# Mutating a nanobody against SecB

The target is the protein-export protein SecB from Escherichia coli.

Target sequence: MSEQNNTEMTFQIQRIYTKDISFEAPNAPHVFQKDWQPEVKLDLDTASSQLADDVYEVVLRVTVTASLGEETAFLCEVQQGGIFSIAGIEGTQMAHCLGAYCPNILFPYARECITSMVSRGTFPQLNLAPVNFDALFMNYLQQQAGEGTEEHQDA

Starting nanobody, numbered sequentially along the chain: QWQLVESGGGLVQAGGSLRLSCTASGRVSNIFSMGWYRQTAGNEREWVAYIDPNGNPTYADSVKGRFTISRDNAKNTVYLQMNSLKPEDTAVYYCAAFELLGPLGGRYSLRISWGQGTPVTVSS

The predicted pose of the binder on its target:
């Protein structure tokens, strides 16, 4: 009979909070006369720091830039933070947890903040699709493996 | 240098089916994911279905079990099979593509592009 409890990971969300919100509509009011066919750029950045043994802050920064031609309609940025208790894993598993699992938890909160700010700017709502941070993380790992075969460099 | 072209919208009775398609012209190797949004009279453009690079679909709760998204990478085409349509599904449906830009390393940049939209009307 195998022991299923000899490897134990614990994970707990201690707090989720917004660290920063900014919203700009630099070309209002003239931008409101244009047909709404935006080009949208979504910039995502994750950062983590250890606060104590088994306690981490993860911050997801989401920046949405909506443009109509050469003109910015709006720019919205949210820094969404969380405090997580994470024990019983290390190395690659910890990297995945901080780089994918925690950001996946934070993204819906950041998305809601963006939706709220876009509405306050009276722009048509953009309910962002889920971003699969697991898939983004896996692309990162594959790129690192490919670098080992192609060139010897500091990239 | 690429565009999204949607087709397949129209008028259908409640309980009916439609199949939407969206073809990306040009290079698709940089497209991280594709999906469908819809916009009702209230101007909200809400996410409907999404298919990741590995072909795994995700659906909004309102369409789960009724809609199926699929992707034909050889044709750079994404499909949305819409079954058991309801009047609440009436909207303009937009194909969306999420292009992965720049290098990775804890920072990701995605460009979201939409098609022109294809109207779907579900009559009672």
């Amino acid at each position: 009979m195998s022991e299923q409890n000899n490897t134990e990971m614990t994970f707990q969300i201690q707090r989720i909070y917004t660290k920063d919100i900014s919203f700009e509509a630099p070309n209002a009011p003239h931008v409101f006369q244009k047909d709404w066919q935006p080009e949208v750029k979504l910039d995502l950045d994750t950062a983590s720091s250890q606060l104590a043994d088994d306690v981490y802050e993860v911050v997801l920064r989401v920046t949405v830039t909506a443009s109509l031609g050469e003109e910015t309609a709006f720019l919205c940025e949210v820094q969404q933070g969380g405090i997580f208790s994470i024990a019983g894993i290390e190395g690659t598993q910890m990297a995945h947890c901080l780089g994918a699992y925690c950001p996946n938890i934070l993204f819906p909160y950041a998305r809601e903040c963006i939706t709220s700010m876009v509405s306050r700017g009276t722009f048509p709502q953009l309910n962002l699709a889920p971003v699969n941070f697991d898939a983004l993380f896996m692309n990162y790992l594959q790129q690192q493996a490919g670098e080992g075969t192609e060139e010897h460099q500091d990239a | 240098q690429w565009q999204l072209v949607e087709s397949g919208g129209g008028l259908v009775q409640a309980g009916g089916s439609l199949r939407l398609s969206c073809t990306a012209s040009g290079r698709v190797s940089n497209i991280f994911s594709m999906g469908w949004y819809r916009q009702t009279a209230g101007n909200e453009r809400e996410w409907v279905a999404y298919i990741d690079p590995n072909g795994n679909p995700t659906y909004a709760d309102s369409v789960k079990g009724r809609f199926t998204i699929s992707r034909d990478n050889a044709k750079n085409t994404v499909y949305l099979q819409m079954n058991s349509l309801k009047p609440e599904d009436t909207a303009v449906y937009y194909c969306a593509a999420f292009e992965l830009l720049g290098p990775l390393g804890g920072r990701y940049s995605l460009r979201i592009s939409w098609g022109q939209g294809t109207p779907v009307t579900v009559s009672s």

All structures and binding outcomes here come from computed models of the complex, not from measurements.

## Trial 1: Position 58

Aspartate in place of Thr58, in the nanobody's CDR2, is predicted to be damaging. Neither side chain makes a lasting contact with SecB, so local contacts do not explain the result. The nanobody shifts as a whole, however, and its framework residue Arg45 loses backbone hydrogen bonds to SecB's Gln125 and Asn127. The starting design remains the incumbent.

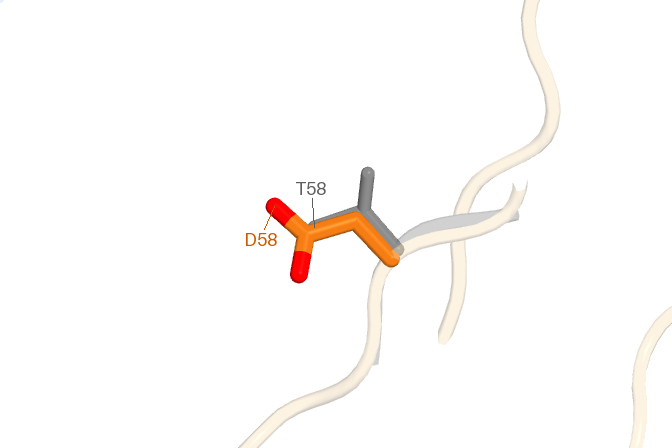
Aspartate (orange) in place of Thr58 (gray, overlaid on the new pose), with no SecB residue (blue in close-ups) near enough to draw. These views use one predicted model apiece and draw its polar contacts as dashes; the discussion ignores those that don't recur across predictions.

## Trial 2: Position 32

Tyrosine in place of Phe32, in CDR1, is predicted to be tolerated. Phenylalanine rests against Ala135 and Leu136 on a SecB helix. Tyrosine keeps the Leu136 contact and hydrogen-bonds to the backbone of SecB's Asn132, while the nanobody's Arg45 trades its bonds to Gln125 and Asn127 for one to the target's Trp36. Gains and losses may cancel, and the incumbent stays.

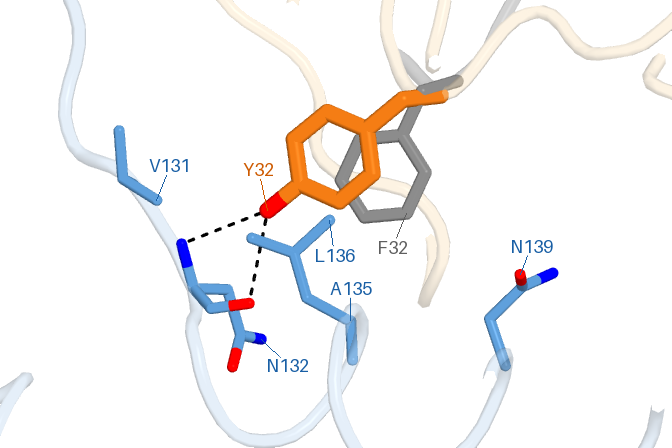
Tyrosine in place of Phe32, beside SecB's Asn132, Ala135 and Leu136.

## Trial 3: Position 107

With histidine in place of Arg107, in CDR3, predicted affinity is essentially unchanged. Both residues only graze the SecB strand around Leu44 and Asp45, which suggests that neither contributes much in this design. Arg107 is retained.

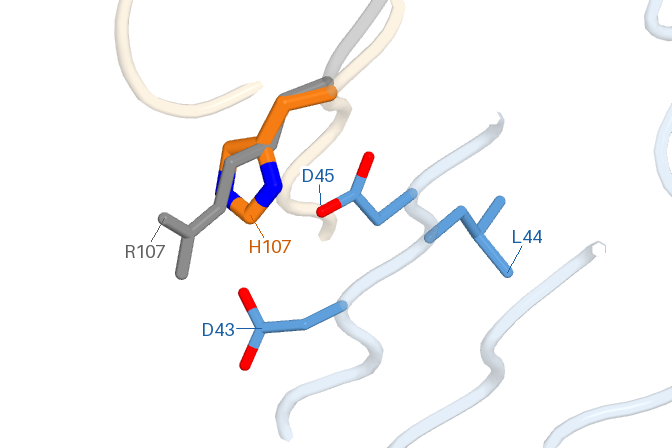
Histidine in place of Arg107, near SecB's Asp43, Leu44 and Asp45.

## Trial 4: Positions 104 and 110

Lysine in place of Leu104 and methionine in place of Leu110 give a comparable predicted binder. Position 104 loses a faint contact with SecB's Tyr140. Methionine preserves the backbone hydrogen bond to SecB's Leu42, but its side chain lies against Leu44 and Leu136, where leucine lay against Leu42. This hydrophobic patch seems to accept either arrangement. Neither mutation is kept.

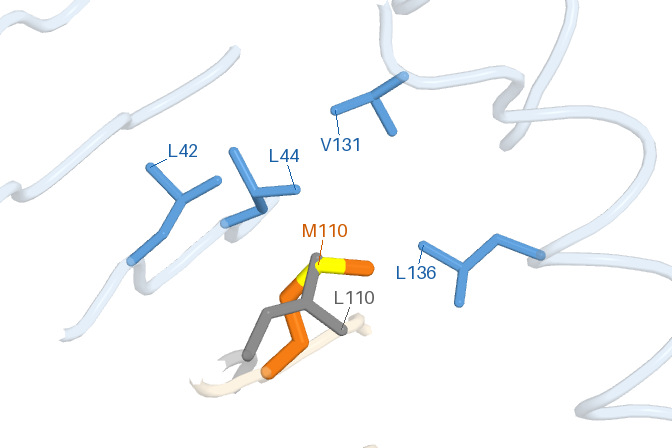
Methionine in place of Leu110, among SecB's Leu42, Leu44 and Leu136.

## Trial 5: Position 32

With valine in place of Phe32, the nanobody is predicted to bind more weakly. Valine touches SecB's Leu136 and Asn139 but gives up Ala135. The binder also moves, and its Gly106 and Tyr108 lose their backbone hydrogen bonds to the target's Thr46 and Leu44. Since tyrosine is tolerated here, an aromatic ring may supply the bulk that holds the nanobody in position. Phe32 stays.

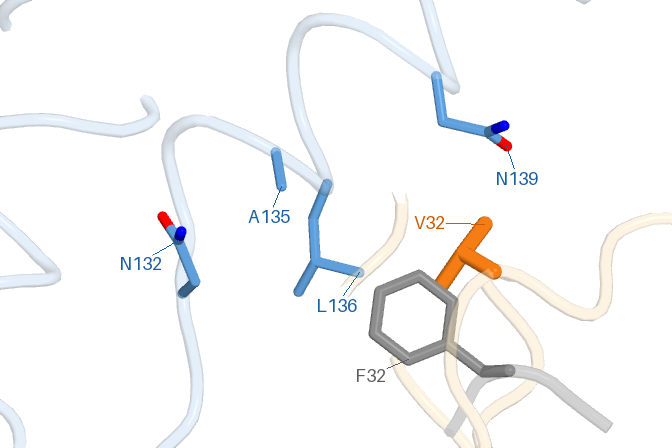
Valine in place of Phe32, facing SecB's Ala135, Leu136 and Asn139.

## Trial 6: Positions 58, 104, 105 and 112

This trial combines aspartate in place of Thr58, serine in place of Leu104, proline in place of Gly105 and leucine in place of Ile112. Predicted affinity is slightly higher.

Proline settles against SecB's Tyr140, which glycine hardly reaches, and proline rings generally sit well on aromatic faces. Leu112 keeps isoleucine's backbone bond and side-chain contact with the target's Val40, while Asp58 and Ser104 only skim the surface. No single mutation can take the credit, and Asp58, unfavorable alone, may be a passenger. All four enter the new incumbent.

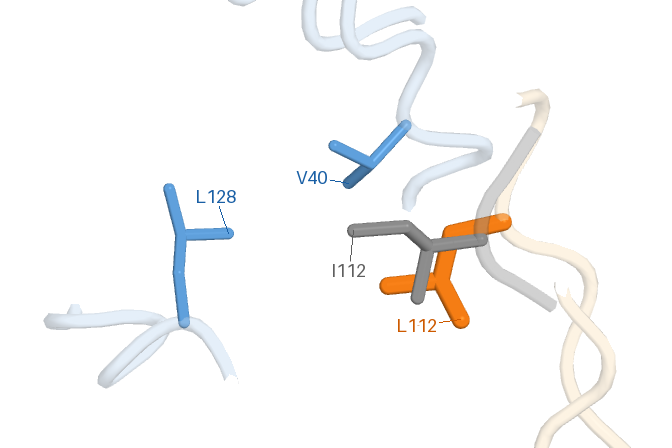
Leucine in place of Ile112, with SecB's Val40 and Leu128.

## Trial 7: Position 112

Glutamate in place of Leu112 is predicted to be tolerated. Despite its charge, it preserves both the backbone hydrogen bond and the packing with SecB's Val40, perhaps using its methylene groups for the latter. The main chain may matter more here than the side chain. The incumbent keeps leucine.

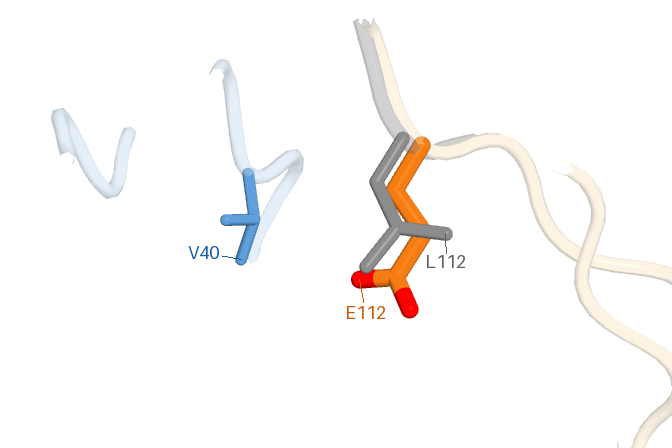
Glutamate in place of Leu112, next to SecB's Val40.

## Trial 8: Positions 32 and 105

Lysine in place of Phe32, together with aspartate in place of Pro105, makes a poorer predicted binder. Lysine holds none of the ring's contacts with SecB's Ala135, Leu136 and Asn139. Aspartate abandons the target's Tyr140 and lies near its Glu147, where like charges should repel. Either exchange of a nonpolar residue for a charged one could be responsible, and both are discarded.

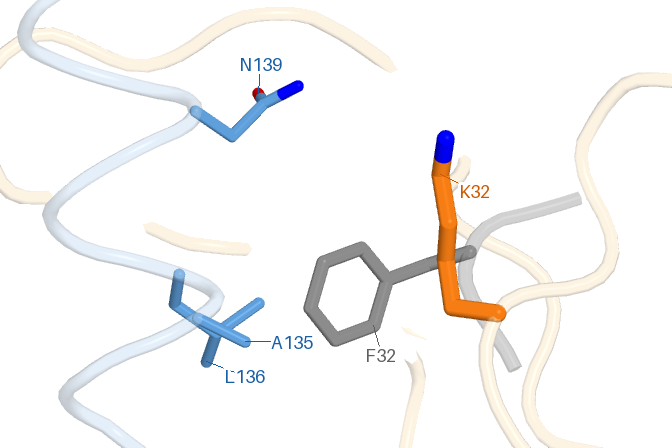
Lysine in place of Phe32, with SecB's Ala135, Leu136 and Asn139.

## Trial 9: Positions 32, 100, 106 and 108

The mutations are tyrosine in place of Phe32, isoleucine in place of Leu100, asparagine in place of Gly106 and isoleucine in place of Tyr108. Predicted affinity stays about level.

Tyr32 again bonds to the backbone of SecB's Asn132, Ile100 sits more snugly on the target's Leu136 and Asn139, and Asn106 reaches the target's C-terminal Asp154 and Ala155. Ile108 keeps its backbone bond to SecB's Leu44 but loses the side-chain contact. The added contacts bring no net benefit, so the incumbent stands.

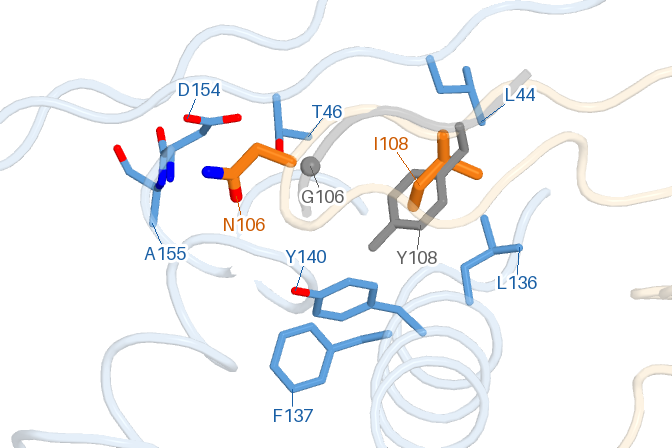
Isoleucine in place of Tyr108 and asparagine in place of Gly106, with SecB's Leu44, Thr46, Leu136, Asp154 and Ala155.

## Trial 10: Positions 105 and 106

Valine in place of Pro105 and tyrosine in place of Gly106 are together predicted to be damaging. The contacts do not show why: valine adds SecB's Phe137 to the Tyr140 contact, and tyrosine keeps the backbone bonds to the target's Thr46 while leaning on Thr46 and Gly99. Possibly proline and glycine favor a turn that the replacements adopt less easily. Both original residues stay.

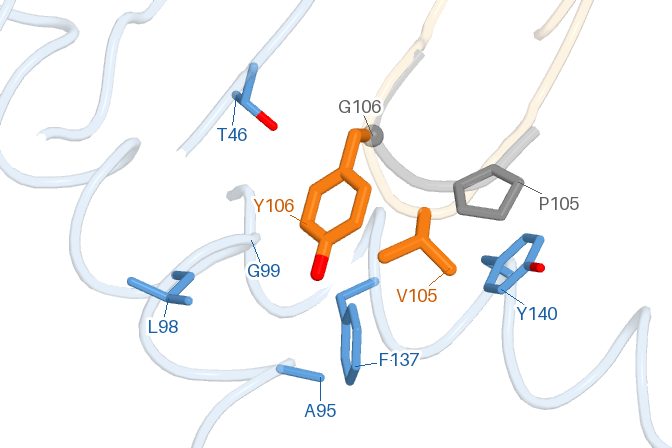
Tyrosine in place of Gly106 and valine in place of Pro105, with SecB's Thr46, Gly99, Phe137 and Tyr140.

## Trial 11: Positions 50, 103, 111 and 112

Serine in place of Tyr50 comes with tyrosine in place of each of Pro103, Arg111 and Leu112. The set is predicted to be tolerated.

Tyr103 hydrogen-bonds to SecB's Asn139 and Gln143, on a helix that proline only brushes. Tyr111 replaces a salt bridge to the target's Glu39 with a hydrogen bond, and Tyr112 extends from the target's Val40 to Leu42 and Leu128. Position 50 remains in marginal contact. Individual effects could be masking one another, and nothing is carried forward.

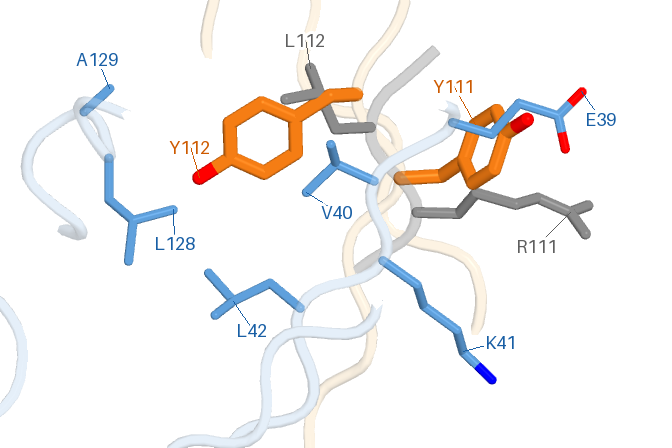
Tyrosine in place of both Leu112 and Arg111, with SecB's Glu39, Val40, Leu42 and Leu128.

## Trial 12: Positions 56 and 111

With glycine in place of Asn56 and histidine in place of Arg111, the nanobody is predicted to bind more tightly. Position 56 has no stable contact before or after, and histidine gives up the salt bridge to SecB's Glu39, so direct contacts do not explain the gain. It may be indirect: the nanobody's Tyr50 now rests on and hydrogen-bonds to the target's Pro130, and its Leu100 closes onto the target's Leu136. The double mutant becomes the incumbent.

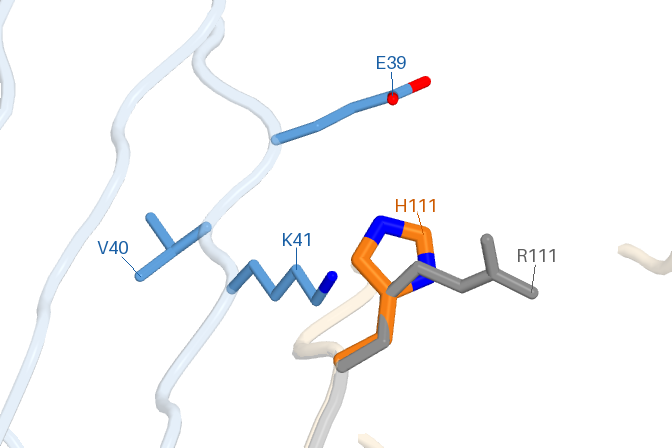
Histidine in place of Arg111, beside SecB's Glu39, Val40 and Lys41.

## Trial 13: Position 111

Tyrosine in place of His111 is predicted to be advantageous. Histidine makes only glancing contact with SecB's Glu39, Val40 and Lys41, whereas tyrosine lies against Lys41. Its larger ring probably suits the long hydrocarbon stem of lysine. Here the gain belongs to one mutation, although the same residue brings no net gain among the mutations of trial 11. Tyr111 joins the incumbent.

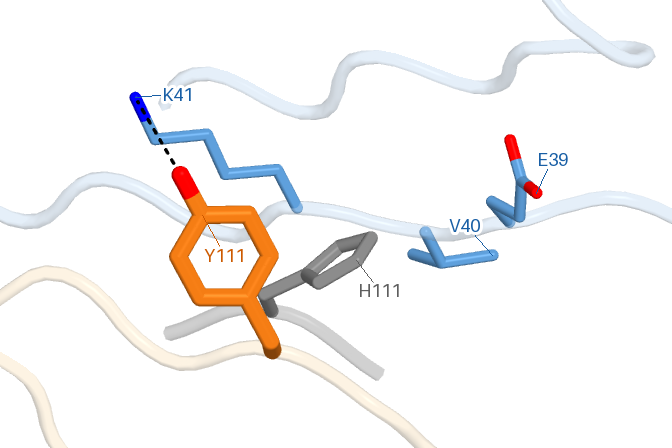
Tyrosine in place of His111, beside SecB's Glu39, Val40 and Lys41.

## Trial 14: Positions 58 and 108

With leucine in place of Asp58 and phenylalanine in place of Tyr108, predicted affinity is lower. Phenylalanine reproduces tyrosine's contacts with SecB's Leu44 and Leu136. Leucine loses a light touch on the target's Pro130, and the nanobody's Tyr50 loses its hydrogen bond to that residue. This loss may contribute, but the two mutations cannot be separated. Neither is adopted.

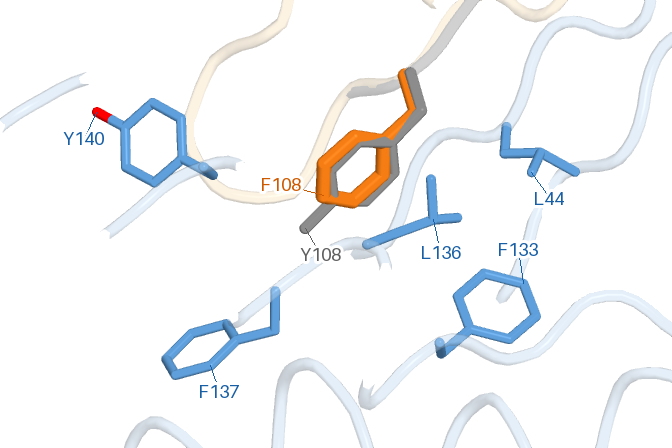
Phenylalanine in place of Tyr108, among SecB's Leu44, Phe133, Leu136 and Tyr140.

## Trial 15: Positions 52 and 58

Leucine in place of Asp52 and threonine in place of Asp58 leave predicted affinity much the same. Leucine cannot make aspartate's hydrogen bond to SecB's Asn132 but still touches Ala135, and threonine has no lasting contact. Neither aspartate appears essential, at least when both are replaced together. The incumbent is unchanged.

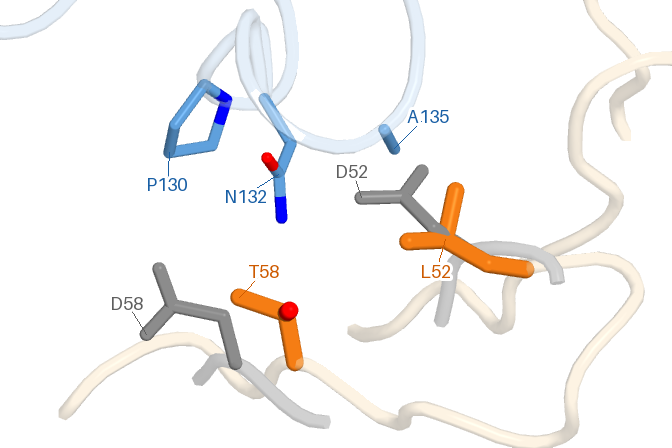
Leucine in place of Asp52 and threonine in place of Asp58, with SecB's Pro130, Asn132 and Ala135.

## The final design and what SecB favors

The best design overall is the incumbent from trial 13: QWQLVESGGGLVQAGGSLRLSCTASGRVSNIFSMGWYRQTAGNEREWVAYIDPNGGPDYADSVKGRFTISRDNAKNTVYLQMNSLKPEDTAVYYCAAFELLGPSPGRYSLYLSWGQGTPVTVSS

It differs from the start by Gly56, Asp58, Ser104, Pro105, Tyr111 and Leu112. It is a far better predicted binder, though confidence in its modelled interface is moderate.

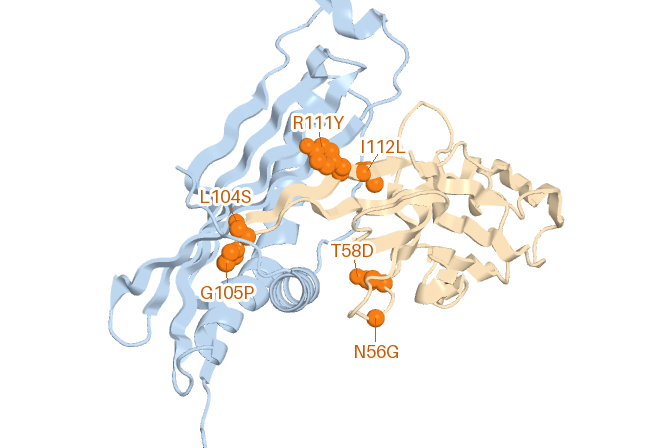
The final complex, with SecB in pale blue, the nanobody in pale orange and the side chains that differ from the start as orange spheres.

The predictions favor a CDR3 that pairs with SecB's strand, with backbone hydrogen bonds from binder positions 106, 108, 110 and 112 to the target's Thr46, Leu44, Leu42 and Val40. Side chains along this stretch have some latitude: largely nonpolar ones serve at 108 and 110, and 112 accepts even glutamate. Tyrosine at 111, against SecB's Lys41, gives the clearest individual gain.

Against SecB's helix, the models favor an aromatic residue at binder position 32 and, less certainly, proline at 105 followed by a small residue. The nanobody's Tyr37, Arg45, Trp47 and Tyr50 complete the interface, holding the target's loop from Gln125 to Pro130 through hydrogen bonds to its backbone and aromatic packing.

The predictions argue against shrinking position 32 to valine. On the weaker evidence of paired mutations, they also disfavor charges at 32 and 105, valine and tyrosine at 105 and 106, and leucine at 58 with phenylalanine at 108. Extra contacts alone are a poor guide, since several variants add them with no rise in predicted affinity.